Shaping a minibinder against a Shedu immune nuclease family protein

The surface this binder covers, on a Shedu immune nuclease family protein from Nostocaceae, is made of helices, neighbouring loops and a little strand, and it mixes nonpolar side chains with charged ones. The binder has 71 residues, arranged as two helices joined by a loop.

Target sequence: MSAFIGFYVPQIIRFNQIKHEFTFFGDFRADLAVGDSVNNTYCFIEFEDATEDSIFIEKGRSTSDWSPRFEHGFSQIIDWFWKIDDFKNTSLARSIFGSENIEFYGILVIGRDAFISPIDKARLNWRLNKVLVDSRKVICITFDQLARDMRDRLSLYPLIYETESEAEQNISTNESDLS

Starting binder sequence: MSKKEKKEKLKEIAKKLKELDIKIQETEKELIEIKEKGEKPDSEAHKKLDEYYKQFFSLAQELEEIMEEMQ

Folding the sequences together gives this model.
């Protein structure tokens, strides 16, 4: 999980800090915190549910409503931005993160994009890119998108494709024997 | 764990990930087809899919940890 966040937060280079159920100074809690303690960059992640109405609720022939689960998750990420910004550049931040100066990001994992209409996808993308808090956006990933991205990343690891690499190596060896 | 044991574990995890991915895609397709027919989604299929996602993410993280240990 932690290393796959690099697709969404490429600023995290080393995933050497992982903490489940991270508490923001006793006030809020993230399901997962991941980070790079060398460049002091951290990402806080909230997982909601993966139902067809997790982001939008259909209203018959009316425009879909934002779901309460989405609004809750969105607001939680914004509260995390507030708390970290409030404690950023303090000795307390140094005791927790190993540095007083940290860069941070927030991710909401929610819903399934296969169940979101093209119009509602446009509404979601606009909100995520235009509704900013202190020039920070909430990153939102659906569970099916996360699964696809993880699959794609796993396919890049040579050891997972060892059998394919061995077959390709054998084919290359046969071709070089033509000399 | 030895490098050889780590490689065998990676192969086992990769096989499980491929099997889970098939189940995930089949269940997603089933739910989409139900919605396209105008029927109500099966609550058991939603629960199964949530469980498959969690298992998939957990195994993928275990694989990533072993890969980092081998580097």
């Amino acid at each position: 999980m932690s290393a796959f966040i690099g697709f969404y937060v490429p600023q995290i280079i080393r995933f050497n800090q992982i903490k489940h159920e991270f508490t923001f100074f006793g006030d809020f809690r993230a399901d997962l915190a991941v980070g790079d303690s060398v460049n002091n960059t951290y990402c806080f992640i909230e997982f909601e549910d993966a139902t067809e109405d997790s982001i939008f609720i259909e209203k018959g022939r009316s425009t879909s409503d934002w779901s309460p689960r989405f609004e809750h998750g969105f607001s939680q990420i914004i509260d995390w931005f507030w708390k970290i910004d409030d404690f950023k550049n303090t000795s307390l931040a140094r005791s927790i993160f190993g540095s007083e100066n940290i860069e941070f990001y927030g991710i909401l994992v929610i819903g399934r994009d296969a169940f979101i209409s093209p119009i509602d996808k446009a509404r979601l993308n606009w909100r995520l890119n235009k509704v900013l808090v202190d020039s920070r956006k909430v990153i939102c990933i659906t569970f099916d998108q996360l699964a696809r991205d993880m699959r794609d990343r796993l396919s890049l690891y040579p050891l997972i494709y060892e059998t394919e690499s061995e077959a390709e190596q054998n084919i290359s060896t046969n071709e070089s024997d033509l000399s | 764990m030895s490098k050889k044991e780590k490689k065998e574990k990676l192969k086992e995890i990769a096989k499980k990930l491929k099997e889970l991915d098939i189940k995930i895609q089949e269940t997603e397709k089933e739910l989409i087809e139900i919605k396209e027919k105008g029927e109500k989604p099966d609550s058991e299929a939603h629960k199964k899919l949530d469980e498959y996602y969690k298992q998939f993410f957990s195994l993928a993280q275990e694989l990533e940890e072993i890969m980092e240990e081998m580097q």

Every structure and every effect on binding described here is computed rather than measured. Each round makes replacements in the running best, which at first is the starting binder.

Q: Round 1 makes p.Asp50Gln + p.Lys54Phe in the binder's second helix. Asp50 only grazes target Ala50, and Lys54 has no lasting contact. What happens?

A: Computed binding goes up sharply, and this becomes the running best. Gln50 hydrogen-bonds to the backbone of target Glu48 and Ala50 and lies against Asp49 and Phe143, while the new Phe54 meets target Phe47 and Phe143. Aromatic packing and backbone hydrogen bonds plausibly put two idle positions to use, though their shares cannot be separated here.

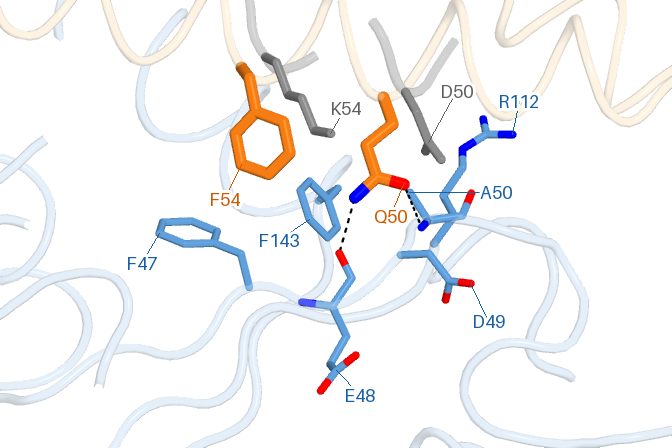
The replacements p.Asp50Gln + p.Lys54Phe, old side chains gray and new ones orange, with target residues including Phe47, Glu48, Ala50 and Phe143 in blue. These views use one predicted model apiece and draw its polar contacts as dashes; only those that persist from model to model count as bonds in the text.

Q: Round 2 tries p.Asp21Glu + p.Lys35Arg in the first helix. Asp21 forms a salt bridge with target Arg151; Lys35 forms one with target Glu58 and rests on Phe115. How does the design fare?

A: The pair is predicted to destabilize the complex greatly and is dropped. Glu21 keeps its salt bridge, but Arg35 merely brushes target Thr51 and Asp53, and the binder shifts. Arginine's broad tip may fit poorly where lysine sat, despite the matching charge.

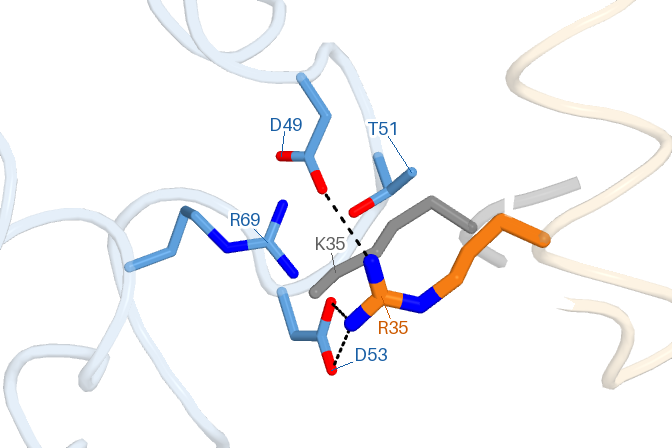
The replacement p.Lys35Arg near target Asp49, Thr51, Asp53 and Arg69, with the old binder overlaid on the new pose.

Q: Round 3 brings p.Phe56Trp + p.Glu64Asp to the second helix. Phe56 skims target Ala147, Met150 and Arg151. Glu64 touches target Ala3 and Phe4, pairs with Arg153 and hydrogen-bonds to Tyr157. What follows?

A: Computed binding goes down steeply, so the running best stands. Trp56 settles against target Met150 and Arg151. Asp64 keeps both polar links but loses target Ala3 and Phe4. The shorter acid may lack reach, or the larger ring may disturb the helix's fit.

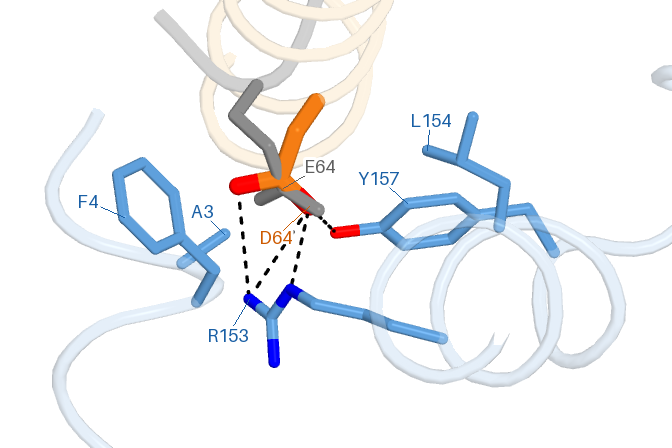
The replacement p.Glu64Asp with target Ala3, Phe4, Arg153 and Tyr157.

Q: Round 4 makes p.Gln61Ser + p.Leu63Tyr in the same helix. Gln61 hydrogen-bonds to target Met1 and Ser2, and Leu63 lies against target Leu154, Tyr157 and Ile160. What is the effect?

A: These replacements are predicted to stabilize the complex, and both join the running best. Ser61 keeps a hydrogen bond to the backbone of target Met1, and Tyr63 has the same neighbours as the leucine. With no new partners, the contacts do not explain the gain.

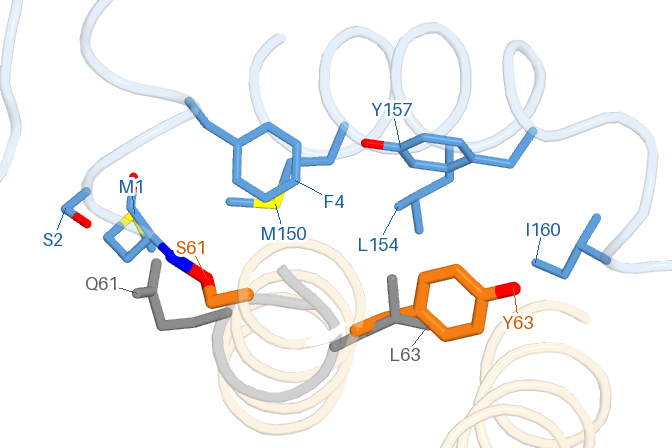
The replacements p.Gln61Ser + p.Leu63Tyr with target Met1, Ser2, Leu154, Tyr157 and Ile160.

Q: Round 5 changes both helices with p.Glu28Tyr + p.Tyr53Met. Glu28 rests on target Arg112. Tyr53 hydrogen-bonds to that arginine and touches target Ala50, Phe143, Asp144 and Ala147. How does the complex respond?

A: Computed binding goes far down, and neither is kept. The binder adopts a different pose, with Tyr28 on target Phe143 and Asp144, and Met53 among target Phe4, Phe47, Leu146 and Met150. Tyr53's ring and hydroxyl may have helped fix the earlier arrangement.

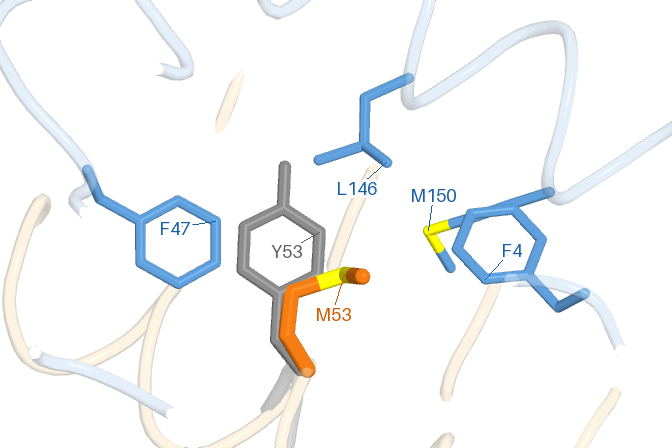
The replacement p.Tyr53Met with target Phe4, Phe47, Leu146 and Met150, the old binder overlaid on the new pose.

Q: Round 6 tries p.Glu28Asp + p.Phe54Ala. Glu28 leans on target Arg112, and Phe54 on target Phe47 and Phe143. What results?

A: The change is predicted to destabilize the complex and is set aside. Asp28 gains a salt bridge with target Arg112, while Ala54 has no steady partner. The missing aromatic ring is the likelier cause, since a methyl group cannot cover the same surface.

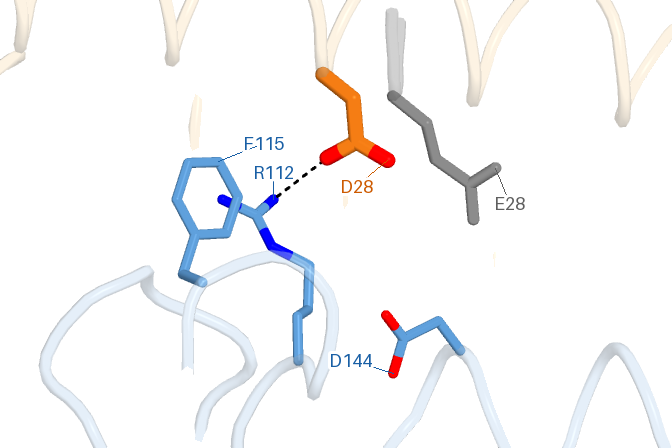
The replacement p.Glu28Asp with target Arg112, Phe115 and Asp144.

Q: Round 7 makes p.Gln50Leu + p.Tyr63Leu. Gln50 bonds to the target backbone at Glu48 and Ala50, and Tyr63 contacts target Leu154, Tyr157 and Ile160. Where does computed binding go?

A: It stays about level, and the running best is unchanged. Leu50 gives up the hydrogen bonds but still touches target Phe143, and Leu63 keeps target Tyr157 and Ile160. Binder Lys40 gains a salt bridge with target Asp53. Neither old side chain seems indispensable, although gains and losses could be cancelling.

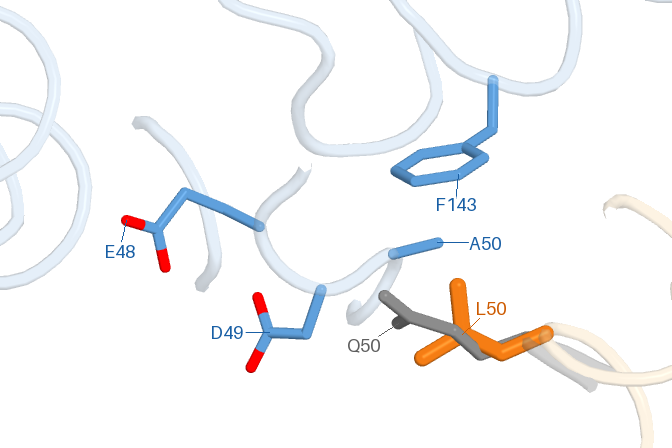
The replacement p.Gln50Leu with target Glu48, Asp49, Ala50 and Phe143.

Q: Round 8 puts p.Leu49Met + p.Glu64Asp into the second helix. Leu49 sits against target Arg112, and Glu64 engages target Phe4, Arg153 and Tyr157. What comes of it?

A: A large destabilization is predicted, and the pair is discarded. The binder shifts, Met49 contacts target Phe143 instead, and Asp64 again keeps its polar links while losing target Phe4. This echo of round 3 suggests that glutamate's length matters, although aspartate is not tested alone in either.

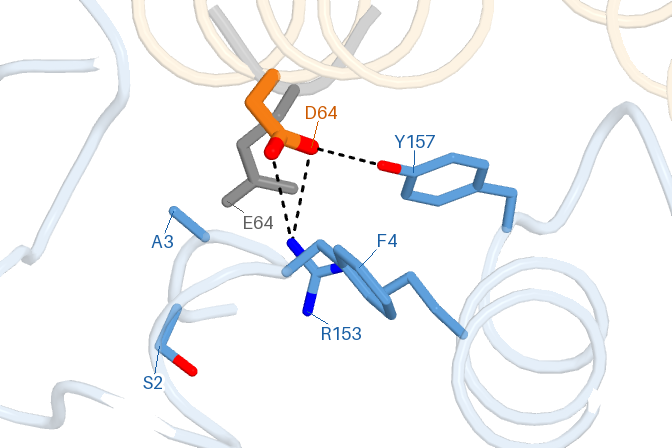
The replacement p.Glu64Asp with target Phe4, Arg153 and Tyr157, the old binder overlaid on the new pose.

Q: Round 9 makes p.Tyr53Thr + p.Phe54Ser. Both old rings touch target Phe143; Tyr53 also bonds to target Arg112, and Phe54 meets target Phe47. What is the outcome?

A: Computed binding goes down markedly, leaving the running best in place. In a shifted pose, Thr53 retains only target Phe143, and Ser54 holds no stable contact. Small polar side chains probably leave this nonpolar patch poorly covered, consistent with rounds 5 and 6, which each remove one ring.

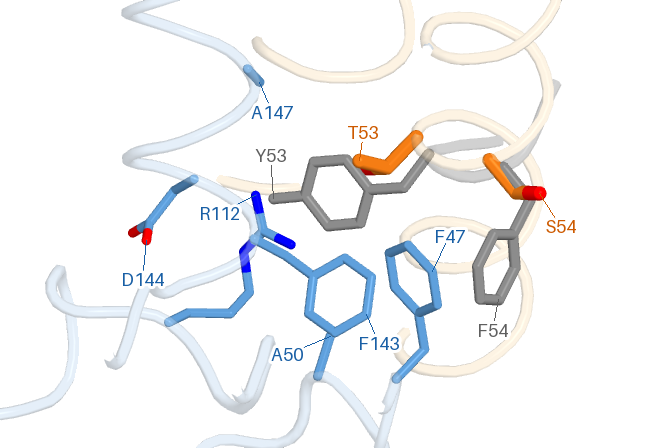
The replacements p.Tyr53Thr + p.Phe54Ser with target Phe47, Arg112, Phe143 and Asp144.

Q: Round 10 tries p.Ile32Asp + p.Pro41Ile. Ile32, in the first helix, touches target Phe115, and Pro41, in the loop, touches target Glu52. How does this design do?

A: It is predicted to stabilize the complex and becomes the running best. Asp32 forms a salt bridge with target Arg112. Ile41 lies against target Glu52 and Phe115 and hydrogen-bonds to that glutamate through its own backbone. Replacing proline frees a backbone NH, which may explain the bond; either replacement could contribute to the gain.

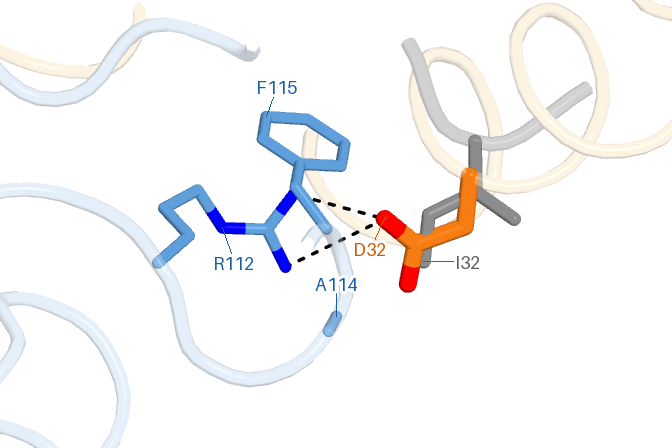
The replacement p.Ile32Asp with target Arg112, Ala114 and Phe115.

Q: Round 11 makes p.Lys35Glu + p.Ser61Lys. Lys35 now pairs with target Glu52 and Glu58, and Ser61 bonds to the backbone of target Met1. What happens to the complex?

A: Computed binding goes down, and neither replacement is carried forward. The binder shifts: Glu35 pairs with target Arg112, Lys61 lies along target Phe15 to Ile18, and binder Ile41 loses its backbone bond. Repulsion from the target's glutamates, or a long lysine fitting badly beside its N-terminus, could drive the move.

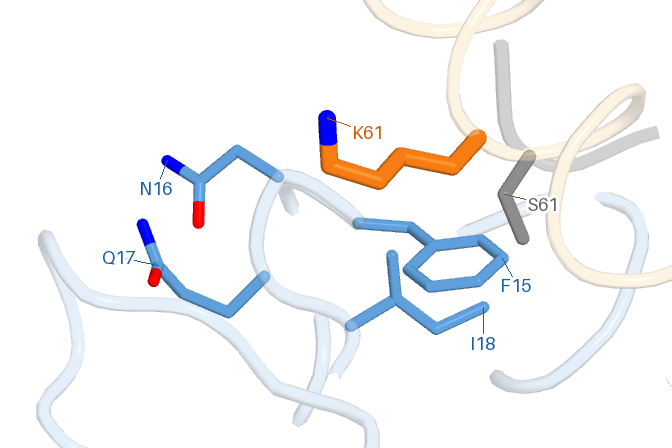
The replacement p.Ser61Lys with target Phe15, Asn16, Gln17 and Ile18, the old binder overlaid on the new pose.

Q: Round 12 brings p.Lys18Pro + p.Ile41Val. Lys18, in the first helix, has no regular partner on the target, while Ile41 contacts target Glu52 and Phe115. What is predicted?

A: Computed binding hardly moves, so the running best stays. Pro18 touches target Ile160, and Val41 loses the packing but keeps the backbone bond to target Glu52. That bond may matter more than the side chain. Proline usually strains a helix, yet no net cost appears here.

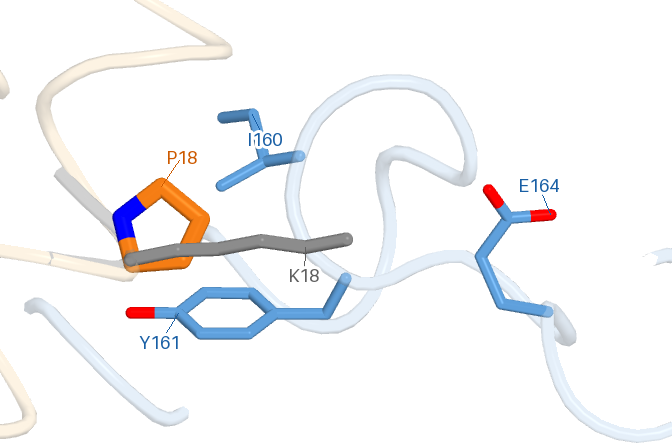
The replacement p.Lys18Pro with target Ile160, Tyr161 and Glu164.

Q: Round 13 makes p.Phe54Met + p.Phe57Val in the second helix. Both rings touch target Phe47 and Phe143, and Phe57 also reaches target Met1, Leu146, Ala147 and Met150. What follows?

A: The pair is predicted to destabilize the complex and is not kept. Met54 retains both partners, but Val57 touches only target Phe4 and Leu146, and binder Glu64 loses its hydrogen bond to target Tyr157. Valine is probably too small for this hydrophobic site, though methionine may also fit less well than a ring.

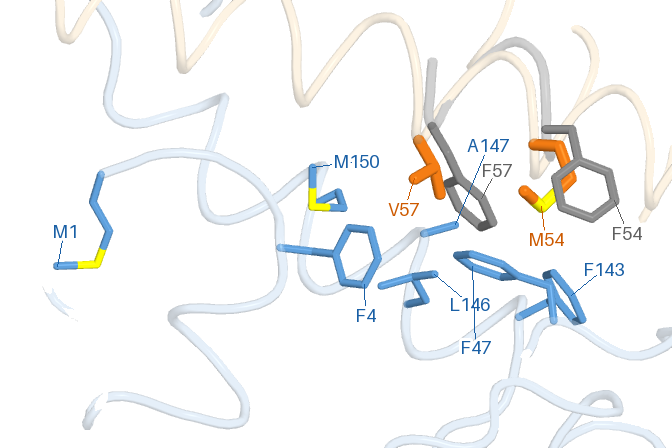
The replacements p.Phe54Met + p.Phe57Val with target Phe4, Phe47, Phe143, Leu146 and Met150.

Q: Round 14 tries p.Asp32Ile + p.His46Phe. Asp32 pairs with target Arg112. His46, early in the second helix, touches target Thr51 and Phe115 and hydrogen-bonds to Glu52. What is the effect?

A: Computed binding goes down heavily, and the running best holds. Ile32 only grazes target Ala114. Phe46 keeps the histidine's neighbours but cannot make its hydrogen bond, and binder Ile41 also lets go of target Glu52. Losing these polar links together is a likely cause.

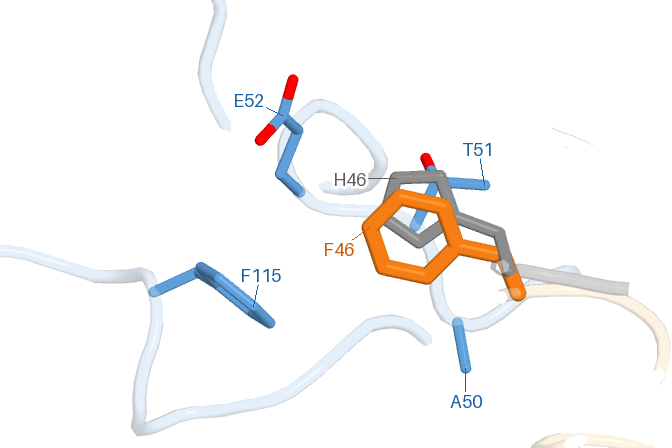
The replacement p.His46Phe with target Ala50, Thr51, Glu52 and Phe115.

Q: Round 15 makes p.Asp32Ser + p.Glu68Ala. Asp32 has its salt bridge with target Arg112, and Glu68, near the binder's C-terminus, brushes target Ala3. How does the design fare?

A: Predicted stability is essentially unchanged, and the pair is not adopted. Neither new residue keeps in contact with the target. The salt bridge therefore looks dispensable, which points toward position 41 for the gain in round 10 and position 46 for the loss in round 14, without proving either.

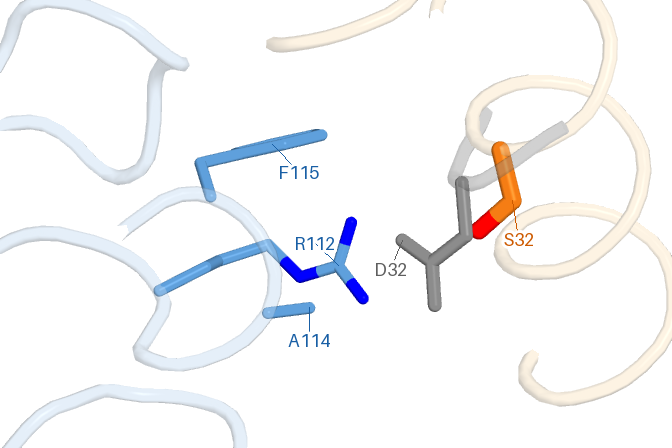
The replacement p.Asp32Ser with target Arg112, Ala114 and Phe115.

The overall best is the design from round 10, carrying p.Ile32Asp + p.Pro41Ile + p.Asp50Gln + p.Lys54Phe + p.Gln61Ser + p.Leu63Tyr. Its computed binding is far above that of the starting binder, and its interface is predicted with confidence.

Final binder sequence: MSKKEKKEKLKEIAKKLKELDIKIQETEKELDEIKEKGEKIDSEAHKKLQEYYFQFFSLASEYEEIMEEMQ

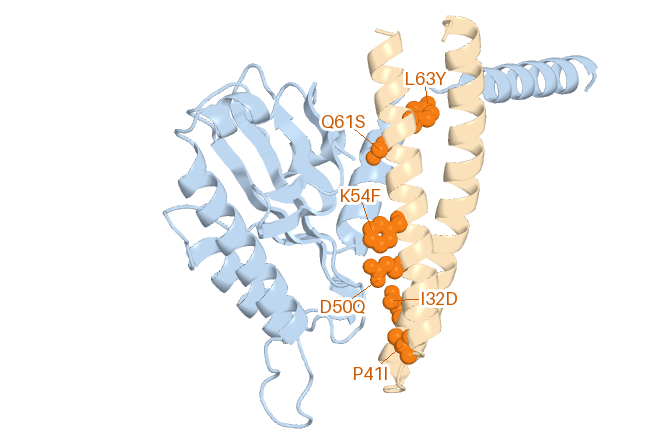
The whole final complex, target pale blue and binder pale orange, with side chains that differ from the start as orange spheres.

Against this target, the predictions favor an aromatic core on the binder's second helix. Binder Tyr53, Phe54 and Phe57 together cover target Phe47, Phe143 and the helix running on to Met150, with the tyrosine also bonding to target Arg112. On one flank they favor glutamate at binder position 64, long enough to touch target Phe4 while holding Arg153 and Tyr157. On the other they favor partners for the target's acidic Glu52 and Glu58: binder Lys35, a hydrogen-bonding His46, and a backbone able to bond at position 41, where isoleucine or valine serves.

Binder positions 18, 32, 50, 63 and 68 appear more tolerant. Bearing in mind that every replacement comes in a pair, the predictions argue against shrinking the core rings, shortening Glu64, putting phenylalanine at 46 or lysine at 61, and exchanging Lys35 for either glutamate or arginine.